# Side-chain changes in an antibody Fv against KmtR

The target, the HTH-type transcriptional regulator KmtR: MYARDNESGANPVQEQPTGEQVETAVAAFRLLSDGTRLRLMWLLSSAEYDVGSLAESLQVARPSVSQHLAKLRYAGLVRTRRDGRRVLYRARDSHVRSLIKEALFHADHEISGQPRHD

The starting Fv: VH: QVQLQQSGPRLVRPSQTLSLTCAISGDELNKWGSQSSWIRQSPSRGLEWLGRTWFRDEWVNDYAVSVKSRITVNPDTSRNQFTLQLNSVTPEDTALYYCARARPISSKGAPHTFEYWGQGTLVTVSS VL: QSALTQPASVSGSPGQSITISCTGTSSDVGLFTFLNWYQQHPDKAPKVLLYEARKRPSGVSSRFSGSKSGNTASLTISGLQAEDQADYHCSSYSNTFETVFGGGTKLTVL

This is the structural model for those sequences.
Amino acid sequence: MYARDNESGANPVQEQPTGEQVETAVAAFRLLSDGTRLRLMWLLSSAEYDVGSLAESLQVARPSVSQHLAKLRYAGLVRTRRDGRRVLYRARDSHVRSLIKEALFHADHEISGQPRHD
Amino acid sequence: QVQLQQSGPRLVRPSQTLSLTCAISGDELNKWGSQSSWIRQSPSRGLEWLGRTWFRDEWVNDYAVSVKSRITVNPDTSRNQFTLQLNSVTPEDTALYYCARARPISSKGAPHTFEYWGQGTLVTVSS
Amino acid sequence: QSALTQPASVSGSPGQSITISCTGTSSDVGLFTFLNWYQQHPDKAPKVLLYEARKRPSGVSSRFSGSKSGNTASLTISGLQAEDQADYHCSSYSNTFETVFGGGTKLTVL
């Protein structure tokens, strides 16, 4: 039996999220409460982009996009890789992508009770 | 030159699984950030995107809501090909099926723009 | 129904200009990045005509131009020629992570 002071969450009957889990999730949601960062995550969940392509797509200045990306990267929502002289960004992993997808699906369901979606 | 070569049966019986293969030459299926998709076309519905797989650090799939309960797109890096499986087909799945690919930004492509298309496979679903 | 609406057919005479519309749903997040036009001749696969709303791939004539405003994109073909007779499809990328196509437009050159 594993001690609780080392690791929790290996047991499937965890009744309450840990404080660290809650703090991490809250930090992610706070970053996603910005419209530009949410749009960035939508783009980065579908494909890989450099800063210039993201700035052009969103019609947002490159320095602003770079600042948003730095926040997203520090919070672990995006990852990077180097491609020659360019840095390409993407959503960190399938969990982050699923978070963004479900948030947008939920918003779409709320809106689709309206005639807009036909 | 990048080419997509399709193969698979032309006739499938209702309730069976439609399986198609798209072989890639002149490019790598697992090129980082590339998209591989299946699209079908019929007179009544026009072009209809079915699903995709992308390669990044892992394979990521998206499926059209209309078929997501029945569809699987599988990459096969050892053969440099990807497949479509569509379960429980009906005559309404009769269509011309295409595979298509978009190049990533790193290859100076547009990731949501299908630059390469297979030759098409007409699949008829009937008894 | 298709999330992108196109007229079923348009026609024009050689030398004229014609415009094909592609109108999206109320989710007008339609970023230029995702808007494509494909040309499809009979018995052939679609070919990219315009991407990112108005960018032309190498080899595509400058007679083809694109614009997008709000929920409507437009493909304009100037100096219409016989070989322009084809089907034209718009496409975009939805908030549900899907690629969506318009219903297609058959262009007849008279």

Numbering is sequential along each chain. Binder residues carry VH or VL; unprefixed residues are the target's.

The site combines hydrophobic helix residues (W42, L43, L104), a loop (A47 to D50), and positive charges on strands (R79, R81, R90) and a helix (R97, K101). All structures and outcomes here are computed, and none has been confirmed by experiment.

## Trial 1

Is predicted binding diminished by VH S106G with VL N95L? No, it is about the same, and the starting design remains the running best.

VH G106 loses serine's glancing contacts near R81, while VL L95 rests on W42, which asparagine only grazed. Hydrogen bonds to S46 and S94 disappear elsewhere, so gains and losses may cancel.

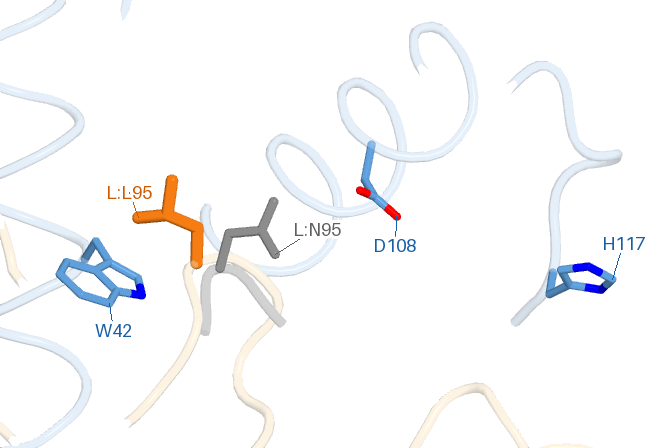
VL N95L beside W42 and D108, with the old side chain gray, the new one orange and target residues blue. Only one of the repeated predictions is pictured each time, with dashes for its possible hydrogen bonds; the discussion ignores those that don't recur across predictions.

## Trial 2

Should the combination of VL T33D, F34N and S94R be avoided? Yes, predicted binding drops sharply.

Beforehand, VL T33 lies against S57, VL F34 covers W42 and L43, and VL S94 brushes W42. The variant cannot be placed reliably. Polar groups may suit this hydrophobic patch poorly, but no single change can be blamed.

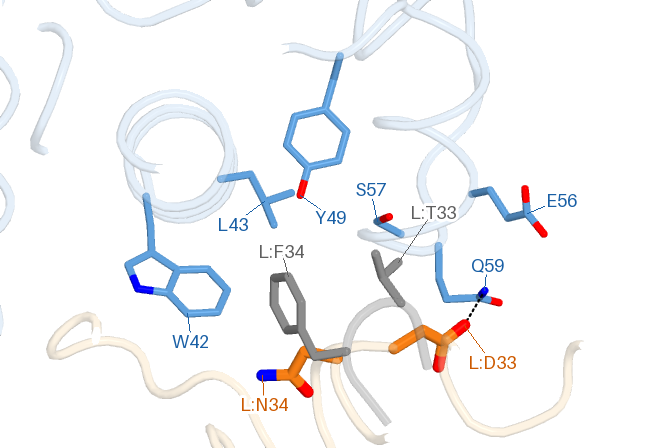
VL F34N and T33D near W42, L43 and S57.

## Trial 3

True or false: with VH W32Y and E58N plus VL S26W and F97L, modelled binding falls below the running best. True, far below.

Originally, VH W32 contacts E48, R81 and R90, VH E58 hydrogen-bonds to the S94 backbone, and VL F97 nestles among W42, S45, R97 and K101. VL S26 has no lasting contact. No dependable pose emerges, leaving the cause unresolved.

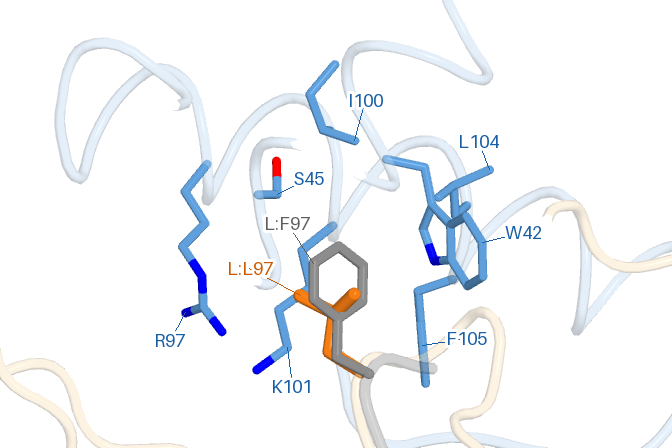
VL F97L among W42, S45, R97 and K101.

## Trial 4

True or false: VH R56E with VL S94R would outperform the running best. True, by a wide predicted margin, and both changes carry forward.

VH R56 hydrogen-bonded to the L44 backbone but sat near the similarly charged R97. Glutamate instead forms a salt bridge with R90. VL R94 turns a faint contact with W42 into a backbone hydrogen bond, and VH W32 and VH Q35 gain hydrogen bonds to E48 and S46, respectively. Relieving repulsion plausibly helps, though the two changes are not separated.

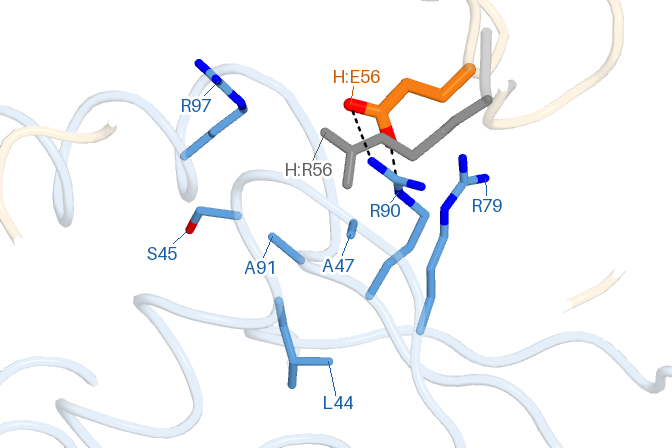
VH R56E near L44, R90 and R97.

## Trial 5

Do VH E56W, I105T and H112Y with VL T33N enhance binding? No, they are predicted to reduce it.

The pose shifts. VH W56 touches S45, S46 and R90 but forfeits the salt bridge, and VH T105 loses isoleucine's hold on Y49 and R86. VH Y112 and VL N33 preserve hydrogen bonding to S46 and S57, respectively, so the losses may outweigh the added packing.

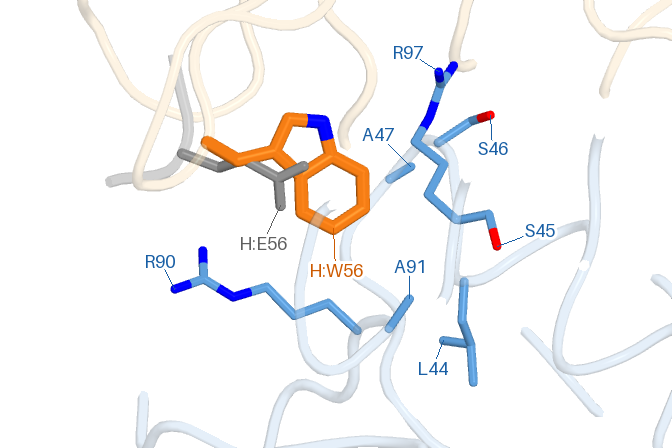
VH E56W beside S45, S46 and R90.

## Trial 6

Is binding diminished by VH W32Y and V60D with VL F34I and N95V? No, computed binding is enhanced, and this becomes the running best.

VH D60 turns packing against R97 into a salt bridge, and VL V95 settles against L104 and D108, which asparagine hardly reached. The smaller VH Y32 keeps E48 and R81 but loses R90, while VL I34 keeps L43 but loses W42 and Y49. The gain belongs to the four together.

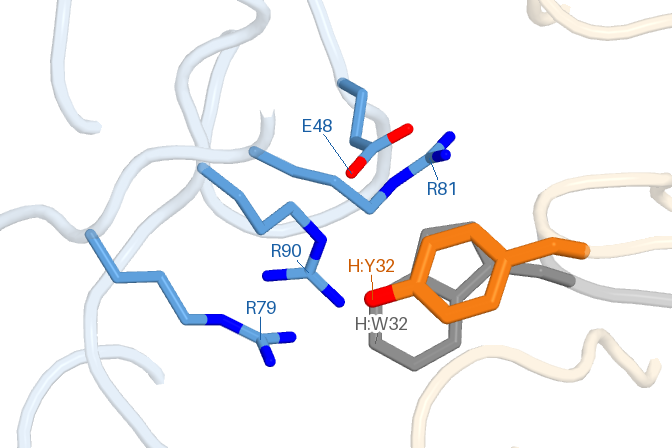
VH W32Y near E48, R81 and R90.

## Trial 7

Should VH Y32D with VH E56L be avoided? Not necessarily; the pair is predicted to be neutral, and the running best stands.

VH L56 gives up salt bridges to R79 and R90, but lies against E48 and R90 and removes a negative charge near E48. VH D32 exchanges tyrosine's packing for a salt bridge to R90, which VH D57 also engages. Charge pairing seems simply to move between residues.

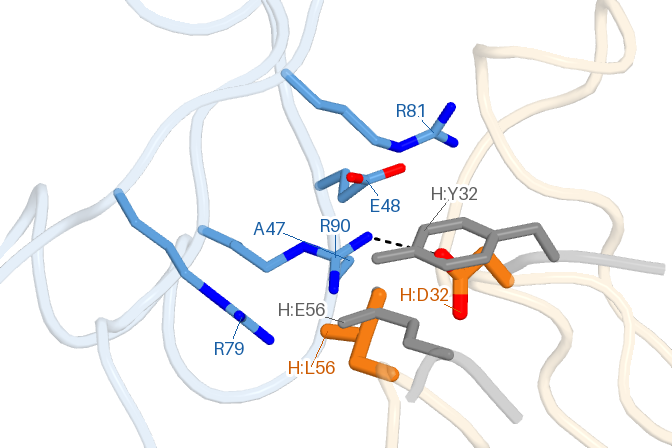
VH E56L and Y32D around E48, R79, R81 and R90.

## Trial 8

True or false: with VH D57I and P111N plus VL V95L, the Fv no longer matches the running best. True, its expected binding is much weaker.

VH I57 cannot keep aspartate's salt bridge to R79, and VH N111 retains proline's contact with A47 but not Y49. VL L95 still meets L104 and D108, adding a backbone hydrogen bond to W42. The VH losses look likelier causes, although a shifted pose clouds the comparison.

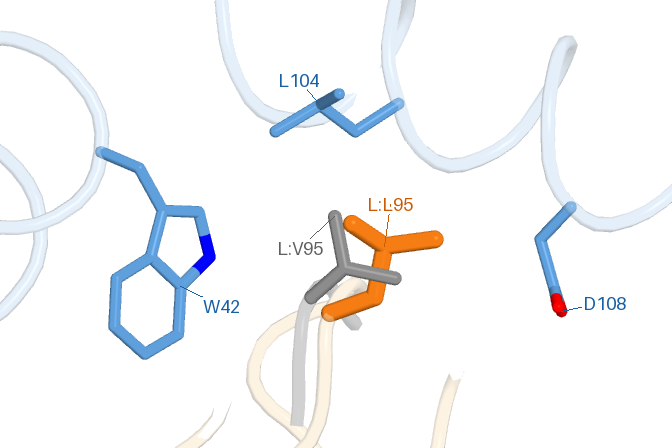
VL V95L beside W42, L104 and D108.

## Trial 9

True or false: VH H112S with VL T33I and T96M would outperform the running best. False, it is predicted to fall far short.

VL I33 and VL M96 keep the same neighbors as the threonines. VH S112 loses histidine's hydrogen bond to S46, perhaps because serine is too short. The binder also moves, so the bulkier VL residues may contribute.

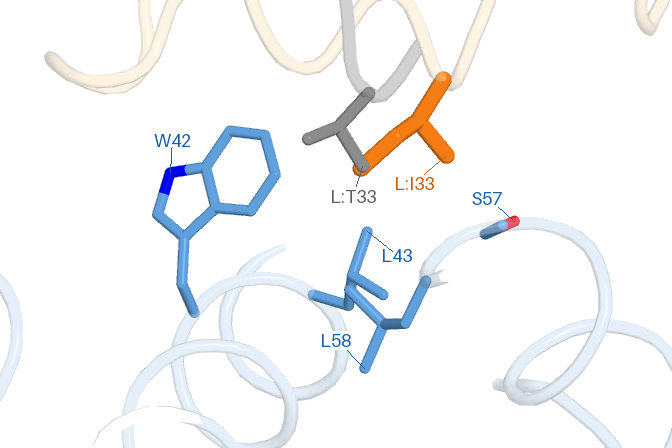
VL T33I against W42, L43 and S57.

## Trial 10

Does VH H112Y with VL T33W and R54K enhance binding? No, it greatly reduces modelled binding.

VH Y112 still hydrogen-bonds to S46. VL W33 keeps W42 and L43 but loses S57, and VL K54 loses a marginal contact with the target's E56. The pose changes, and VH Q35 and VH W54 lose contacts with S46, suggesting that the larger rings fit poorly.

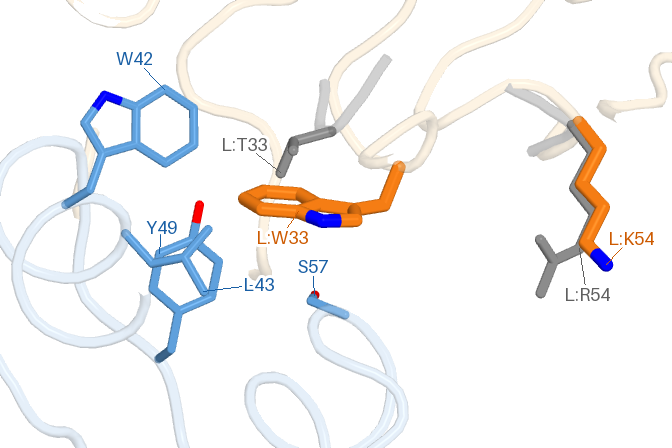
VL T33W and R54K with W42, L43 and S57, the old binder overlaid on the new pose.

## Trial 11

Is predicted binding diminished by VH E56L with VH D60V? No, it is roughly level, and the running best stays.

Both positions trade salt bridges for packing, VH L56 against E48 and R90, and VH V60 against R97. Arginine's long chain offers nonpolar surface, which may compensate, along with a new salt bridge from VH D57 to R90.

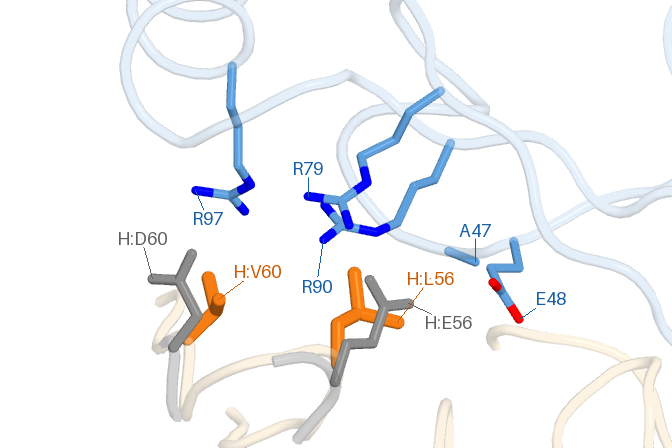
VH E56L and D60V near E48, R90 and R97.

## Trial 12

Should VH I105E with VL S27D be avoided? Yes, computed binding drops steeply.

VL position 27 only skims I111 either way. VH E105 loses isoleucine's packing on Y49 and its backbone hydrogen bond to R86, as threonine did in trial 5. A hydrophobic side chain probably holds this loop in place.

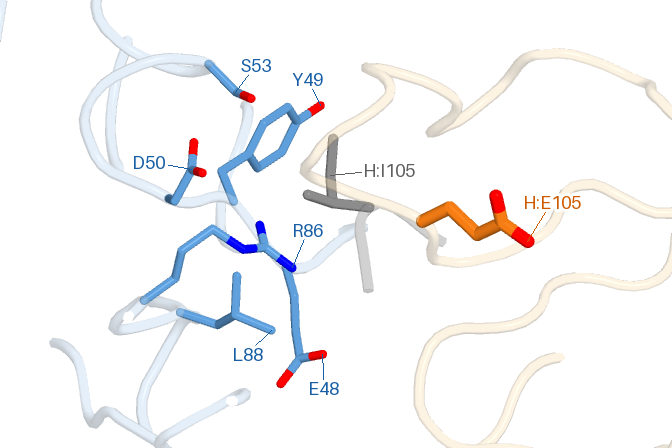
VH I105E near Y49, D50 and R86.

## Trial 13

True or false: with VH Y32W and VL F97R, the Fv is expected to bind less well than the running best. True, much less well.

VL R97 loses all of phenylalanine's contacts, and the pose shifts. VH W32 keeps E48 but not R81. Since earlier running bests carried that tryptophan, the likelier cause is replacing a ring with a positive charge beside the target's R97 and K101.

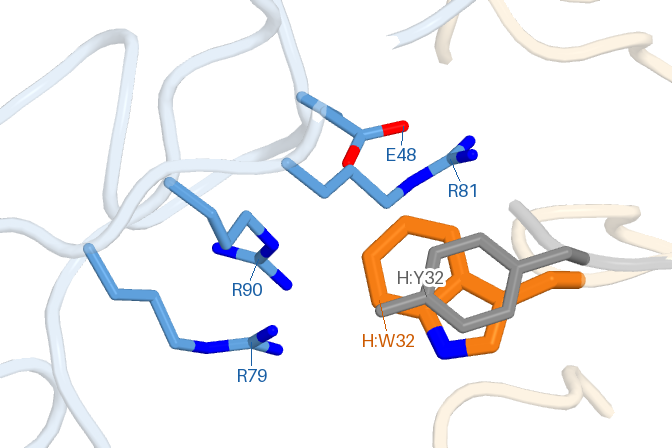
VH Y32W near E48, R79, R81 and R90.

## Trial 14

True or false: VH Y32D, E56L and D60V together would outperform the running best. True, predicted binding improves, and all three are kept.

VH D32 forms salt bridges to R81 and R90, which tyrosine could not, despite lying near E48. VH L56 replaces glutamate's salt bridges with backbone hydrogen bonds to R79 and R90, and fits against R90, A91, D93 and R97. VH V60 trades its salt bridge for packing on R97. The pairs in trials 7 and 11 only tied, so the benefit appears to depend on the combination.

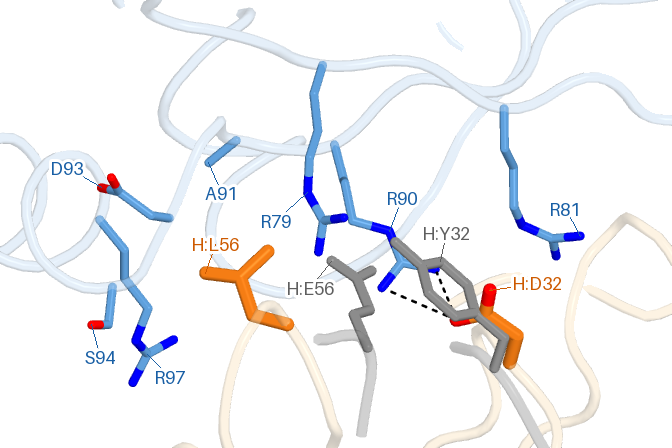
VH E56L and Y32D with R79, R81, R90 and D93, the old binder overlaid on the new pose.

## What KmtR wants from a binder

The best design overall comes from trial 14: VH: QVQLQQSGPRLVRPSQTLSLTCAISGDELNKDGSQSSWIRQSPSRGLEWLGRTWFLDEWVNDYAVSVKSRITVNPDTSRNQFTLQLNSVTPEDTALYYCARARPISSKGAPHTFEYWGQGTLVTVSS VL: QSALTQPASVSGSPGQSITISCTGTSSDVGLFTILNWYQQHPDKAPKVLLYEARKRPSGVSSRFSGSKSGNTASLTISGLQAEDQADYHCSSYRVTFETVFGGGTKLTVL

It differs from the start by VH W32D and R56L and VL F34I, S94R and N95V, and is predicted to bind far better.

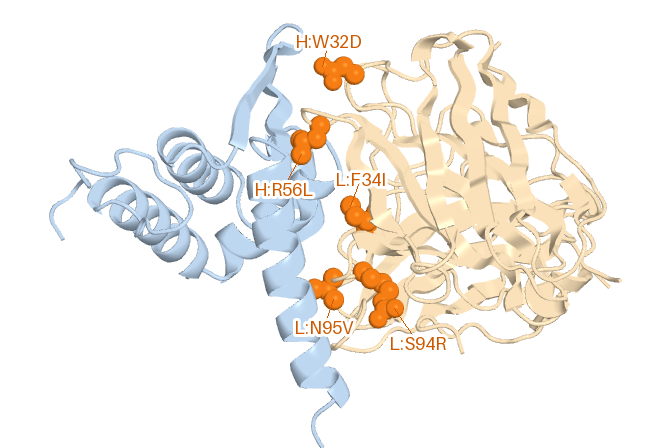
The final complex, with the target pale blue, the binder pale orange and side chains that differ from the start as orange spheres.

The predictions favor aromatic VL Y93 and VL F97 around W42, with hydrophobic VL I34 on L43, VL V95 on L104, and VH I105 and VH P111 on Y49. VH H112 supplies a hydrogen bond to S46. On the basic surface they favor a mixture: acidic VH D32 pairs with R81 and R90, and VH D62 with R97 and K101, while nonpolar VH L56 and VH V60 lie against arginines.

They disfavor positive charge at VH 56 or VL 97, polar replacements at VH 105 or VL 34, and replacing VH H112, VH D57 or VL T33. Each of these warnings is inferred from changes made in groups.